# Mutations in a minibinder modelled against SarZ

The binder covered a largely helical surface of the HTH-type transcriptional regulator SarZ, where leucine and methionine side chains lay among polar and positively charged ones. It was a 66-residue minibinder that met this surface with two helices and the loop between them.

Target sequence: MNNIFQLTTENSSGLLLLQVTNLWQREIKKILQPFDLTHPQFMILASIYWFSLKKEEITQVLLSNFTQIDPMTTSQIVRNLEKKTFIIRKEHQTDTRAKIVKMTDKGEDCIKKAIFEVEEFDKRFFAKLNGKQSDFNQILQQLLI

Starting binder: SLILQIWAAHAAYQAGRARRIAEYKASGDFSDEAFERLEKSLSDLQDDYFDLSDELFARLKEAERQ

Structure prediction before any mutation:
């Protein structure tokens, strides 16, 4: 056995991170399917909801920067959410290239239910850490520096 | 090795995503229908990748028990 192959799943943080991420993403996708939302669509709609609660003007630029989804994809998602009647778009009063986004009642109802299901899943997924989730979060934040 | 196959599958998945997005952007068709086709194509690619990844990790865990 050489040094390249001494690593196992137990000893390879990168491999474990990949596997955990894949499992997590697979389950999120399943949870979002009944809501007719992809994960990026969910992130954009949830962001709209978050900024709506703060009573902030919501532009596509704000959403793109906040979610780190590129401007073109953000624009396409916003159009899709409008087609589903989850949001409406308005031309920005002072910058005609900007679009203002507002949540509809239908969109709010959808995203609140979707957030609840995602959060319930997240609790179940990380419950496997058996009381160590706070320590785990601190370790993850160290990796983000 | 199975470890190399897992990383190769991940790299192929990332490349497949990038190719599909590039083809969409190059198409000049930015209709709702074209975007929905892209989303479907990416979703199908992801499902295939998840299935392959699950299989490879299961085989790796079995090999590690032996």
């Amino acid at each position: 056995m050489n040094n390249i192959f001494q690593l196992t799943t137990e000893n390879s943080s990168g491999l474990l991170l990949l596997q955990v991420t894949n499992l997590w993403q697979r389950e999120i996708k399943k949870i979002l399917q009944p809501f007719d939302l992809t994960h990026p669509q969910f992130m954009i709609l949830a962001s709209i909801y978050w900024f709506s609660l703060k009573k902030e003007e919501i532009t596509q630029v704000l959403l793109s920067n906040f979610t780190q989804i590129d401007p073109m994809t953000t624009s396409q998602i916003v159009r899709n959410l409008e087609k589903k009647t989850f949001i409406i778009r308005k031309e920005h009063q002072t910058d005609t290239r900007a679009k203002i986004v507002k949540m509809t009642d239908k969109g709010e109802d959808c995203i609140k239910k979707a957030i609840f299901e995602v959060e319930e899943f997240d609790k179940r997924f990380f419950a496997k850490l058996n009381g160590k989730q706070s320590d785990f979060n601190q370790i993850l934040q160290q990796l983000l520096i | 090795s199975l470890i190399l196959q897992i990383w190769a599958a991940h790299a192929a998945y990332q490349a497949g995503r990038a190719r599909r997005i590039a083809e969409y952007k190059a198409s000049g068709d930015f209709s709702d229908e074209a975007f929905e086709r892209l989303e479907k194509s990416l979703s199908d690619l992801q499902d295939d990748y998840f299935d392959l990844s699950d299989e490879l990790f299961a085989r790796l865990k079995e090999a590690e028990r032996q």

All structures and effects on binding were computed predictions, presumably reasonable, and none was measured. Each step mutated the baseline, the best binder up to that point.

## 1. Tyr24Val

Binder Tyr24, in helix 1, packed against target Met72 and hydrogen-bonded to Gln76. In a word, the prediction for Tyr24Val was worse, and the baseline stood. The mutant could not be placed confidently, so its contacts were uncertain. Valine may have been too short to reach these partners.

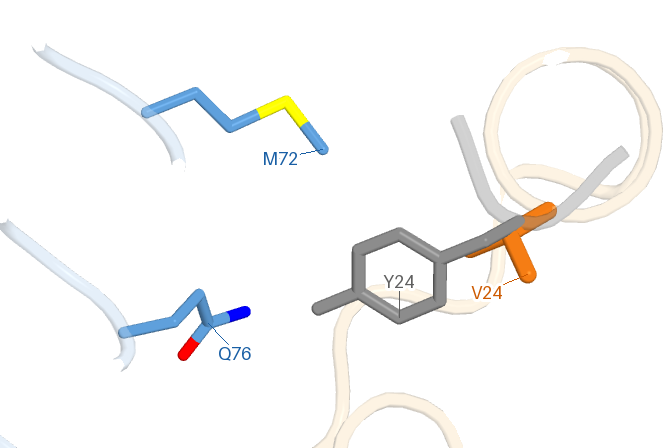
Tyr24Val beside target Met72 and Gln76, with the old side chain gray, the new one orange and target residues blue. In every panel, a dashed line is a polar contact in that particular model; only those that persist from model to model count as bonds in the text.

## 2. Glu36Asn and Ser43Asn

In helix 2, binder Glu36 formed a salt bridge with target Lys83, and Ser43 hydrogen-bonded to target Lys29. There was reason to expect weaker binding from this pair, which was dropped. Asn43 preserved the bonds to Lys29, whereas Asn36 only grazed target Asn80. The lost salt bridge was a plausible cause, though neither mutation was tested alone.

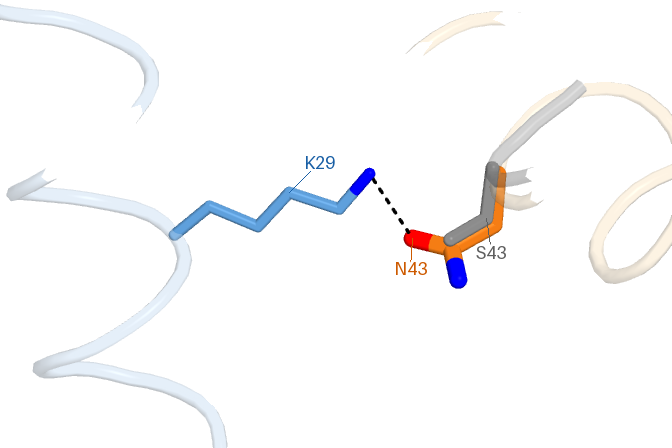
Ser43Asn beside target Lys29.

## 3. Phe57Tyr and Lys61Tyr

Late in helix 2, binder Phe57 rested on target Leu15 and Gln19, while Lys61 had no stable partner. Given both tyrosines, the binder was predicted to bind better, and it became the baseline. Tyr57 hydrogen-bonded to the Leu15 backbone and still touched Gln19. Tyr61 lay against target Thr9 and Gln19 and hydrogen-bonded to the latter, probably extending the interface.

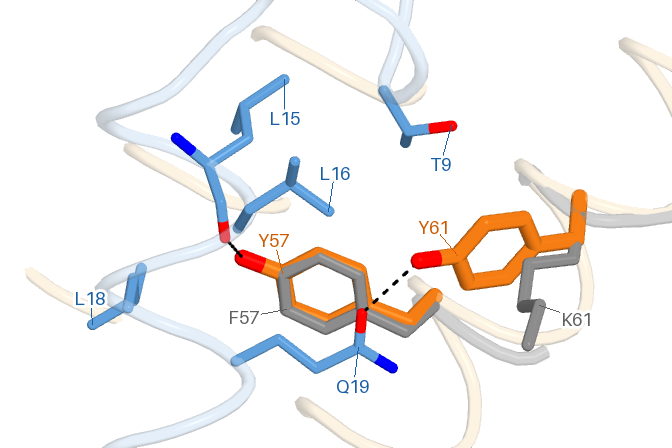
Phe57Tyr and Lys61Tyr with target Thr9, Leu15, Leu16, Leu18 and Gln19.

## 4. Tyr57Phe

This reversion removed the hydroxyl from binder Tyr57, which bonded to the target Leu15 backbone. The prediction placed it about level with the baseline, so Tyr57 stayed. Phe57 packed against target Leu15 and Gln19. The ring apparently sufficed, pointing to Tyr61 as the main source of the preceding gain.

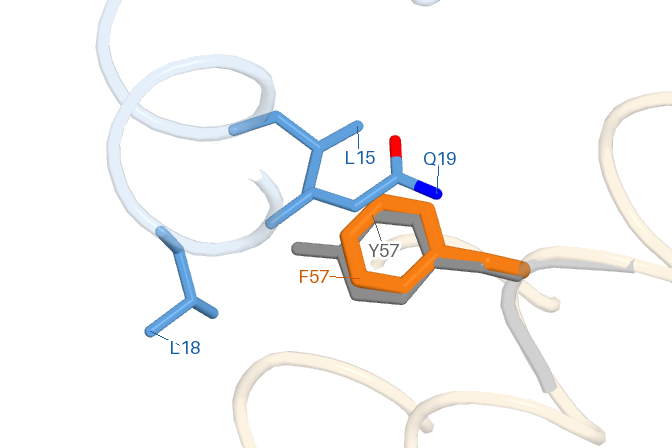
Tyr57Phe with target Leu15, Leu18 and Gln19.

## 5. Ile3Ala and Asp32Gln

Binder Ile3, in helix 1, touched target Leu15; Asp32, in helix 2, formed a salt bridge with target Arg79 and touched Lys83. The predicted outcome was, in short, better, and both mutations were kept. Ala3 barely reached the target, and Gln32 leaned on Arg79. Binder Leu4, Ile6 and Phe30 gained contacts with target Ile4, Leu15 and Gln76, respectively. A small repositioning may have helped, but neither mutation could be credited separately.

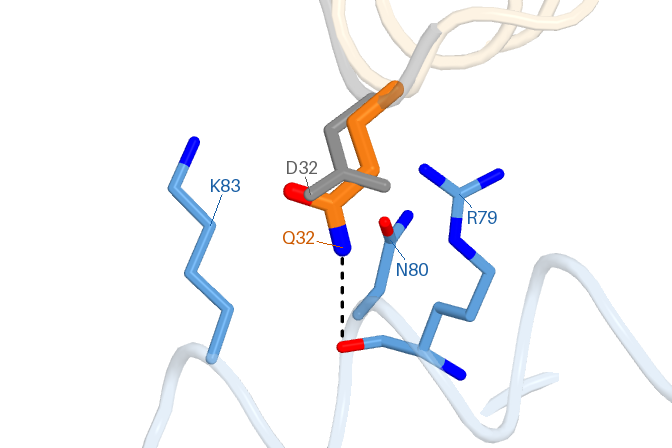
Asp32Gln with target Arg79, Asn80 and Lys83.

## 6. Ser43Tyr and Glu64Thr

Binder Ser43 bonded to target Lys29, while Glu64, near the C-terminus, touched target Thr8 and hydrogen-bonded to the Thr9 side chain and backbone. Much weaker binding was expected, and the pair was discarded. Tyr43 kept a backbone bond and packed against target Lys29 and Thr38, but Thr64 merely brushed target Glu10. Binder Tyr57 also lost hold of target Leu15. Threonine's short reach, tyrosine's bulk or both could have been responsible.

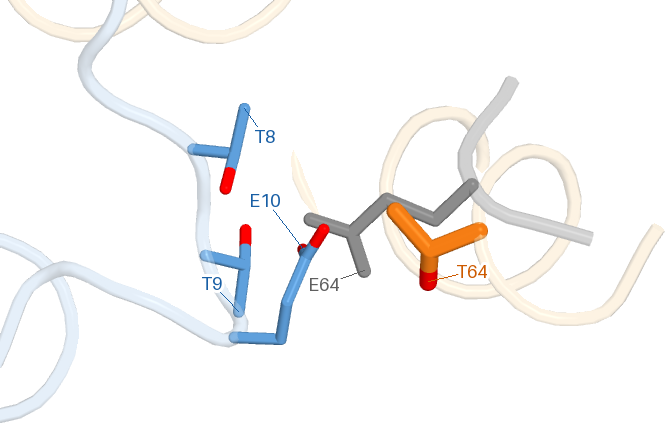
Glu64Thr with target Thr8, Thr9 and Glu10.

## 7. Tyr24Asn and Phe50Asn

Binder Tyr24 contacted target Met72 and Gln76, and Phe50, midway along helix 2, lay across target Asn22, Gln25 and Arg26. With both asparagines, the binder was predicted to bind far worse, so neither was retained. Asn24 scarcely touched Gln76, and Asn50 reached only Arg26. Small amides probably could not replace the broad packing faces of the rings.

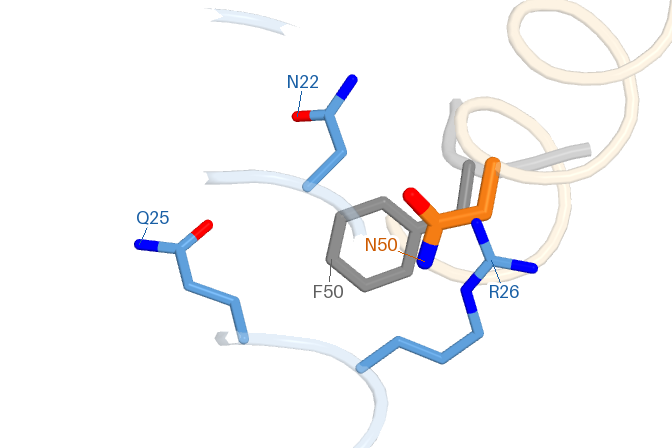
Phe50Asn with target Asn22, Gln25 and Arg26.

## 8. Tyr24Trp and Asp54Asn

Binder Tyr24 again started against target Met72 and Gln76, while Asp54, in helix 2, formed a salt bridge with target Arg26. The modelled pair ranked roughly alongside the baseline and was not adopted. Trp24 packed against both of tyrosine's partners, Asn54 hardly met Arg26, and binder Lys25 gained a salt bridge with target Asp70. Position 24 seemed to accept another large ring, although gains and losses may have cancelled.

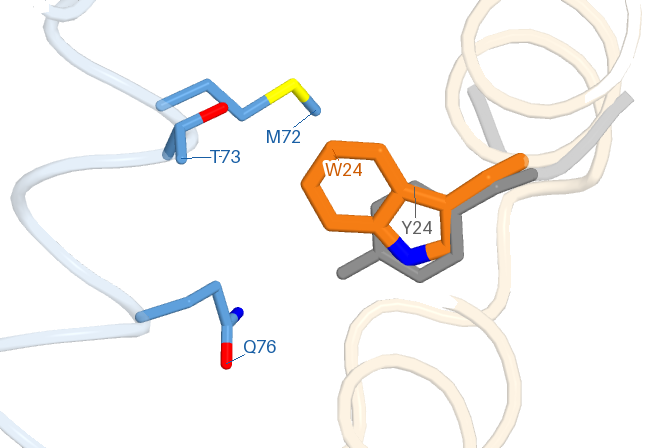
Tyr24Trp with target Met72, Thr73 and Gln76.

## 9. Phe35Asn and Tyr49Val

In helix 2, binder Phe35 sat against target Gln76 and Ile77, and Tyr49 both packed against and hydrogen-bonded to target Asn22. The prediction, put briefly, was far worse, and the baseline remained. No reliable binding arrangement emerged. Removing rings from two separate patches may have left too little support, but their individual roles were unresolved.

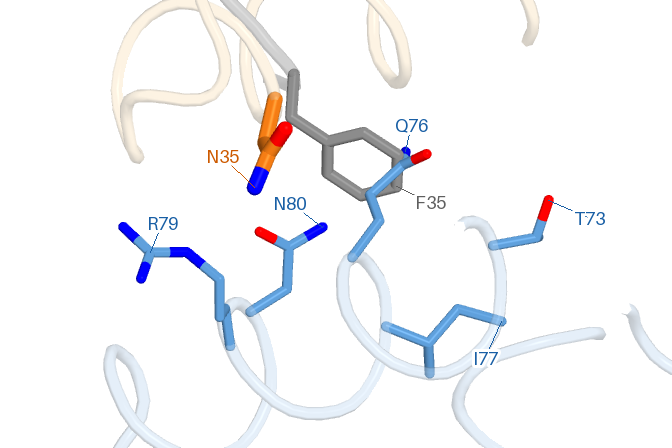
Phe35Asn with target Thr73, Gln76, Ile77, Arg79 and Asn80.

## 10. Gln46Glu

Binder Gln46, in helix 2, hydrogen-bonded to target Lys29. Gln46Glu was expected to make binding neither stronger nor weaker, and glutamine stayed. Glu46 formed a salt bridge with Lys29, which perhaps added little because binder Asp47 already paired with that lysine.

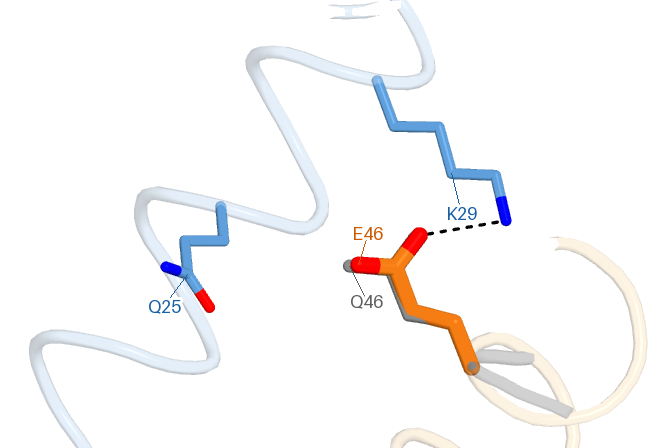
Gln46Glu with target Gln25 and Lys29.

## 11. Leu4Ala

Binder Leu4, early in helix 1, packed against target Ile4 and Phe5. Given alanine here, the binder was predicted to bind better, and the mutation was carried forward. Ala4 made no lasting target contact, so the contacts did not explain the gain.

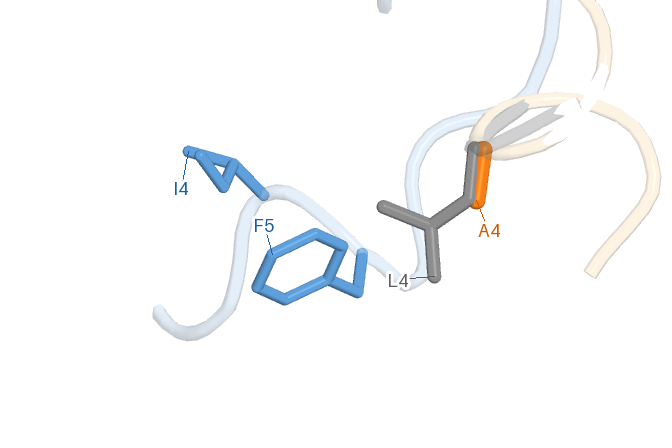
Leu4Ala with target Ile4 and Phe5.

## 12. Phe30Leu

In the binder's loop, Phe30 touched target Met72 and made backbone hydrogen bonds with Gln76 and Arg79. The prediction put Phe30Leu about even with the baseline, which was kept. Leu30 lost the Met72 contact but retained both bonds, suggesting that the backbone mattered more than the ring.

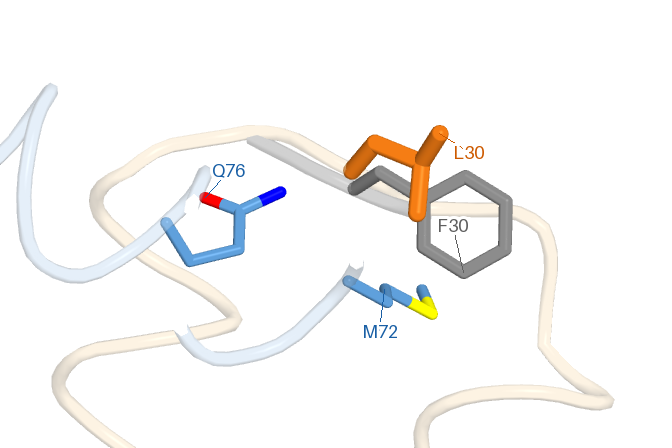
Phe30Leu with target Met72 and Gln76.

## 13. Glu36Val and Leu60Gly

Binder Glu36 paired with target Lys83, and Leu60, late in helix 2, rested on target Thr9. The computed verdict was much worse, and both mutations were dropped. Neither new residue held a steady contact, and binder Tyr61 also lost Thr9. Besides the missing charge and packing, glycine's flexibility may have loosened the helix.

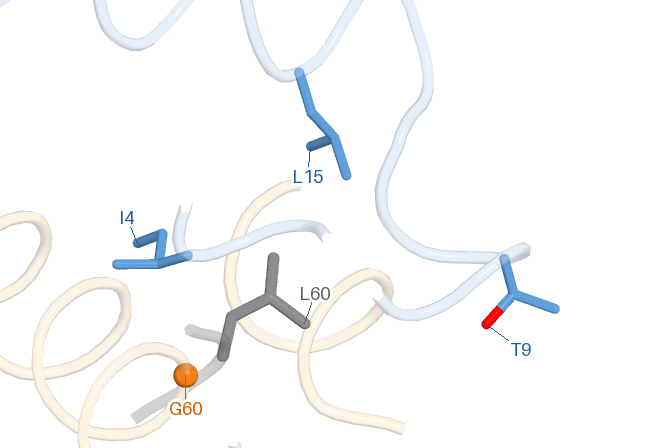
Leu60Gly with target Ile4, Thr9 and Leu15.

## 14. Ser53His

Binder Ser53, in helix 2, hydrogen-bonded to target Asn22. There was reason to expect far weaker binding with histidine, so serine remained. His53 still bonded to Asn22 and added packing against it and target Gln19, but binder Tyr57 lost a bond to the Gln19 backbone. The larger side chain may have crowded a closely fitted spot.

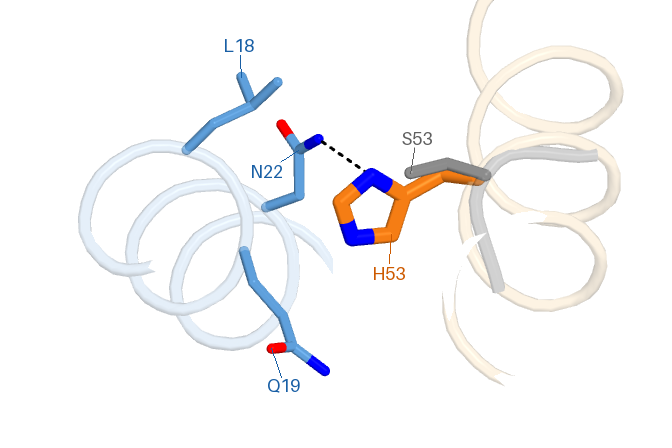
Ser53His with target Leu18, Gln19 and Asn22.

## 15. Tyr57Phe and Tyr61Lys

Binder Tyr57 packed against and bonded to target Leu15 and Gln19, while Tyr61 engaged target Thr9 and Gln19. With both reverted, the binder was predicted to bind worse, and the tyrosines were retained. Phe57 preserved the packing, but Lys61 only skimmed Gln19. Because Tyr57Phe alone had been neutral, losing Tyr61 was the likely cause.

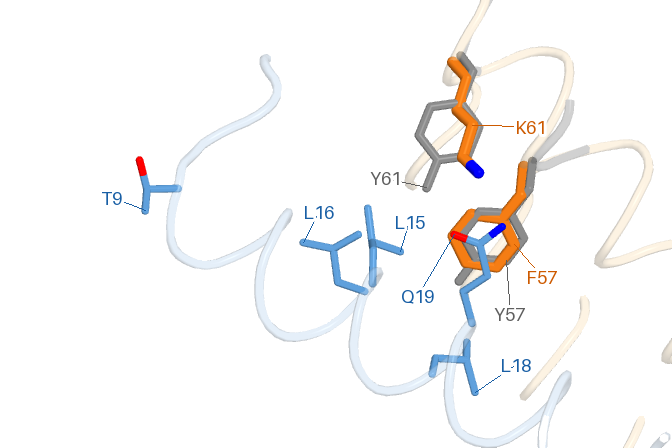
Tyr57Phe and Tyr61Lys with target Thr9, Leu15, Leu16, Leu18 and Gln19.

## 16. Leu60Ile and Tyr61Pro

Binder Leu60 and Tyr61 both touched target Thr9, and Tyr61 also bonded to target Gln19. The modelled pair fell below the baseline and was not kept. Neither replacement maintained a target contact. Proline lacks a backbone amide hydrogen and may have distorted the helix, though isoleucine's different branching could also have contributed.

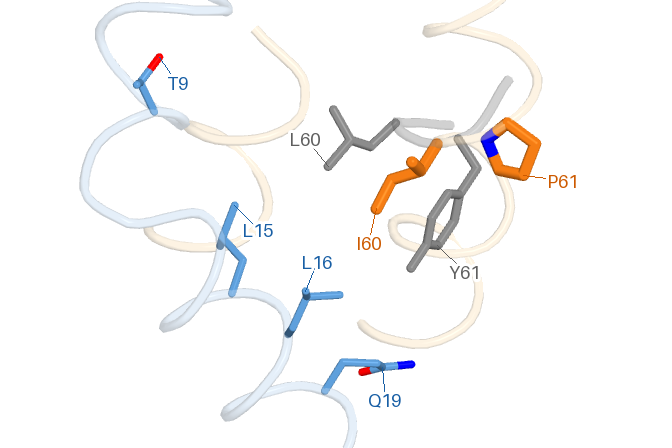
Tyr61Pro and Leu60Ile with target Thr9, Leu15, Leu16 and Gln19.

## The final binder and what the predictions favored

The best design, from step 11, carried Ile3Ala, Leu4Ala, Asp32Gln, Phe57Tyr and Lys61Tyr. It was predicted to bind far better than the starting binder, with a confidently modelled interface.

Final binder: SLAAQIWAAHAAYQAGRARRIAEYKASGDFSQEAFERLEKSLSDLQDDYFDLSDELYARLYEAERQ

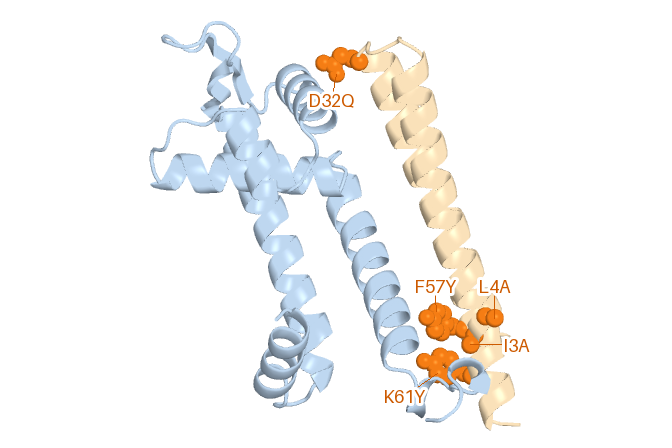
The final complex, with the target pale blue, the binder pale orange and side chains that differed from the start as orange spheres.

The predictions favored aromatic side chains along the interface: binder Tyr61 against target Thr9 and Gln19, tyrosine or phenylalanine at 57 over target Leu15, and a large ring at 24 on target Met72. Binder Phe35, Tyr49 and Phe50 also appeared worth keeping, though they were changed only in pairs. Binder Ile6, Trp7 and His10 covered the target's Leu15 and Leu18 patch but went untested.

Among polar positions, the predictions favored a small serine at binder position 53 facing target Asn22 and, less certainly, glutamates at 36 and 64 facing target Lys83 and Thr9. Binder Asp47, Asp51 and Asp54 complemented target Lys29 and Arg26, but extra charge at 46 brought no predicted benefit. Alanine was preferred at binder position 4, and leucine was tolerated at 30. The changes to avoid, by these predictions, were added bulk at 53, small or flexible replacements for the helical rings, and probably glycine or proline late in helix 2.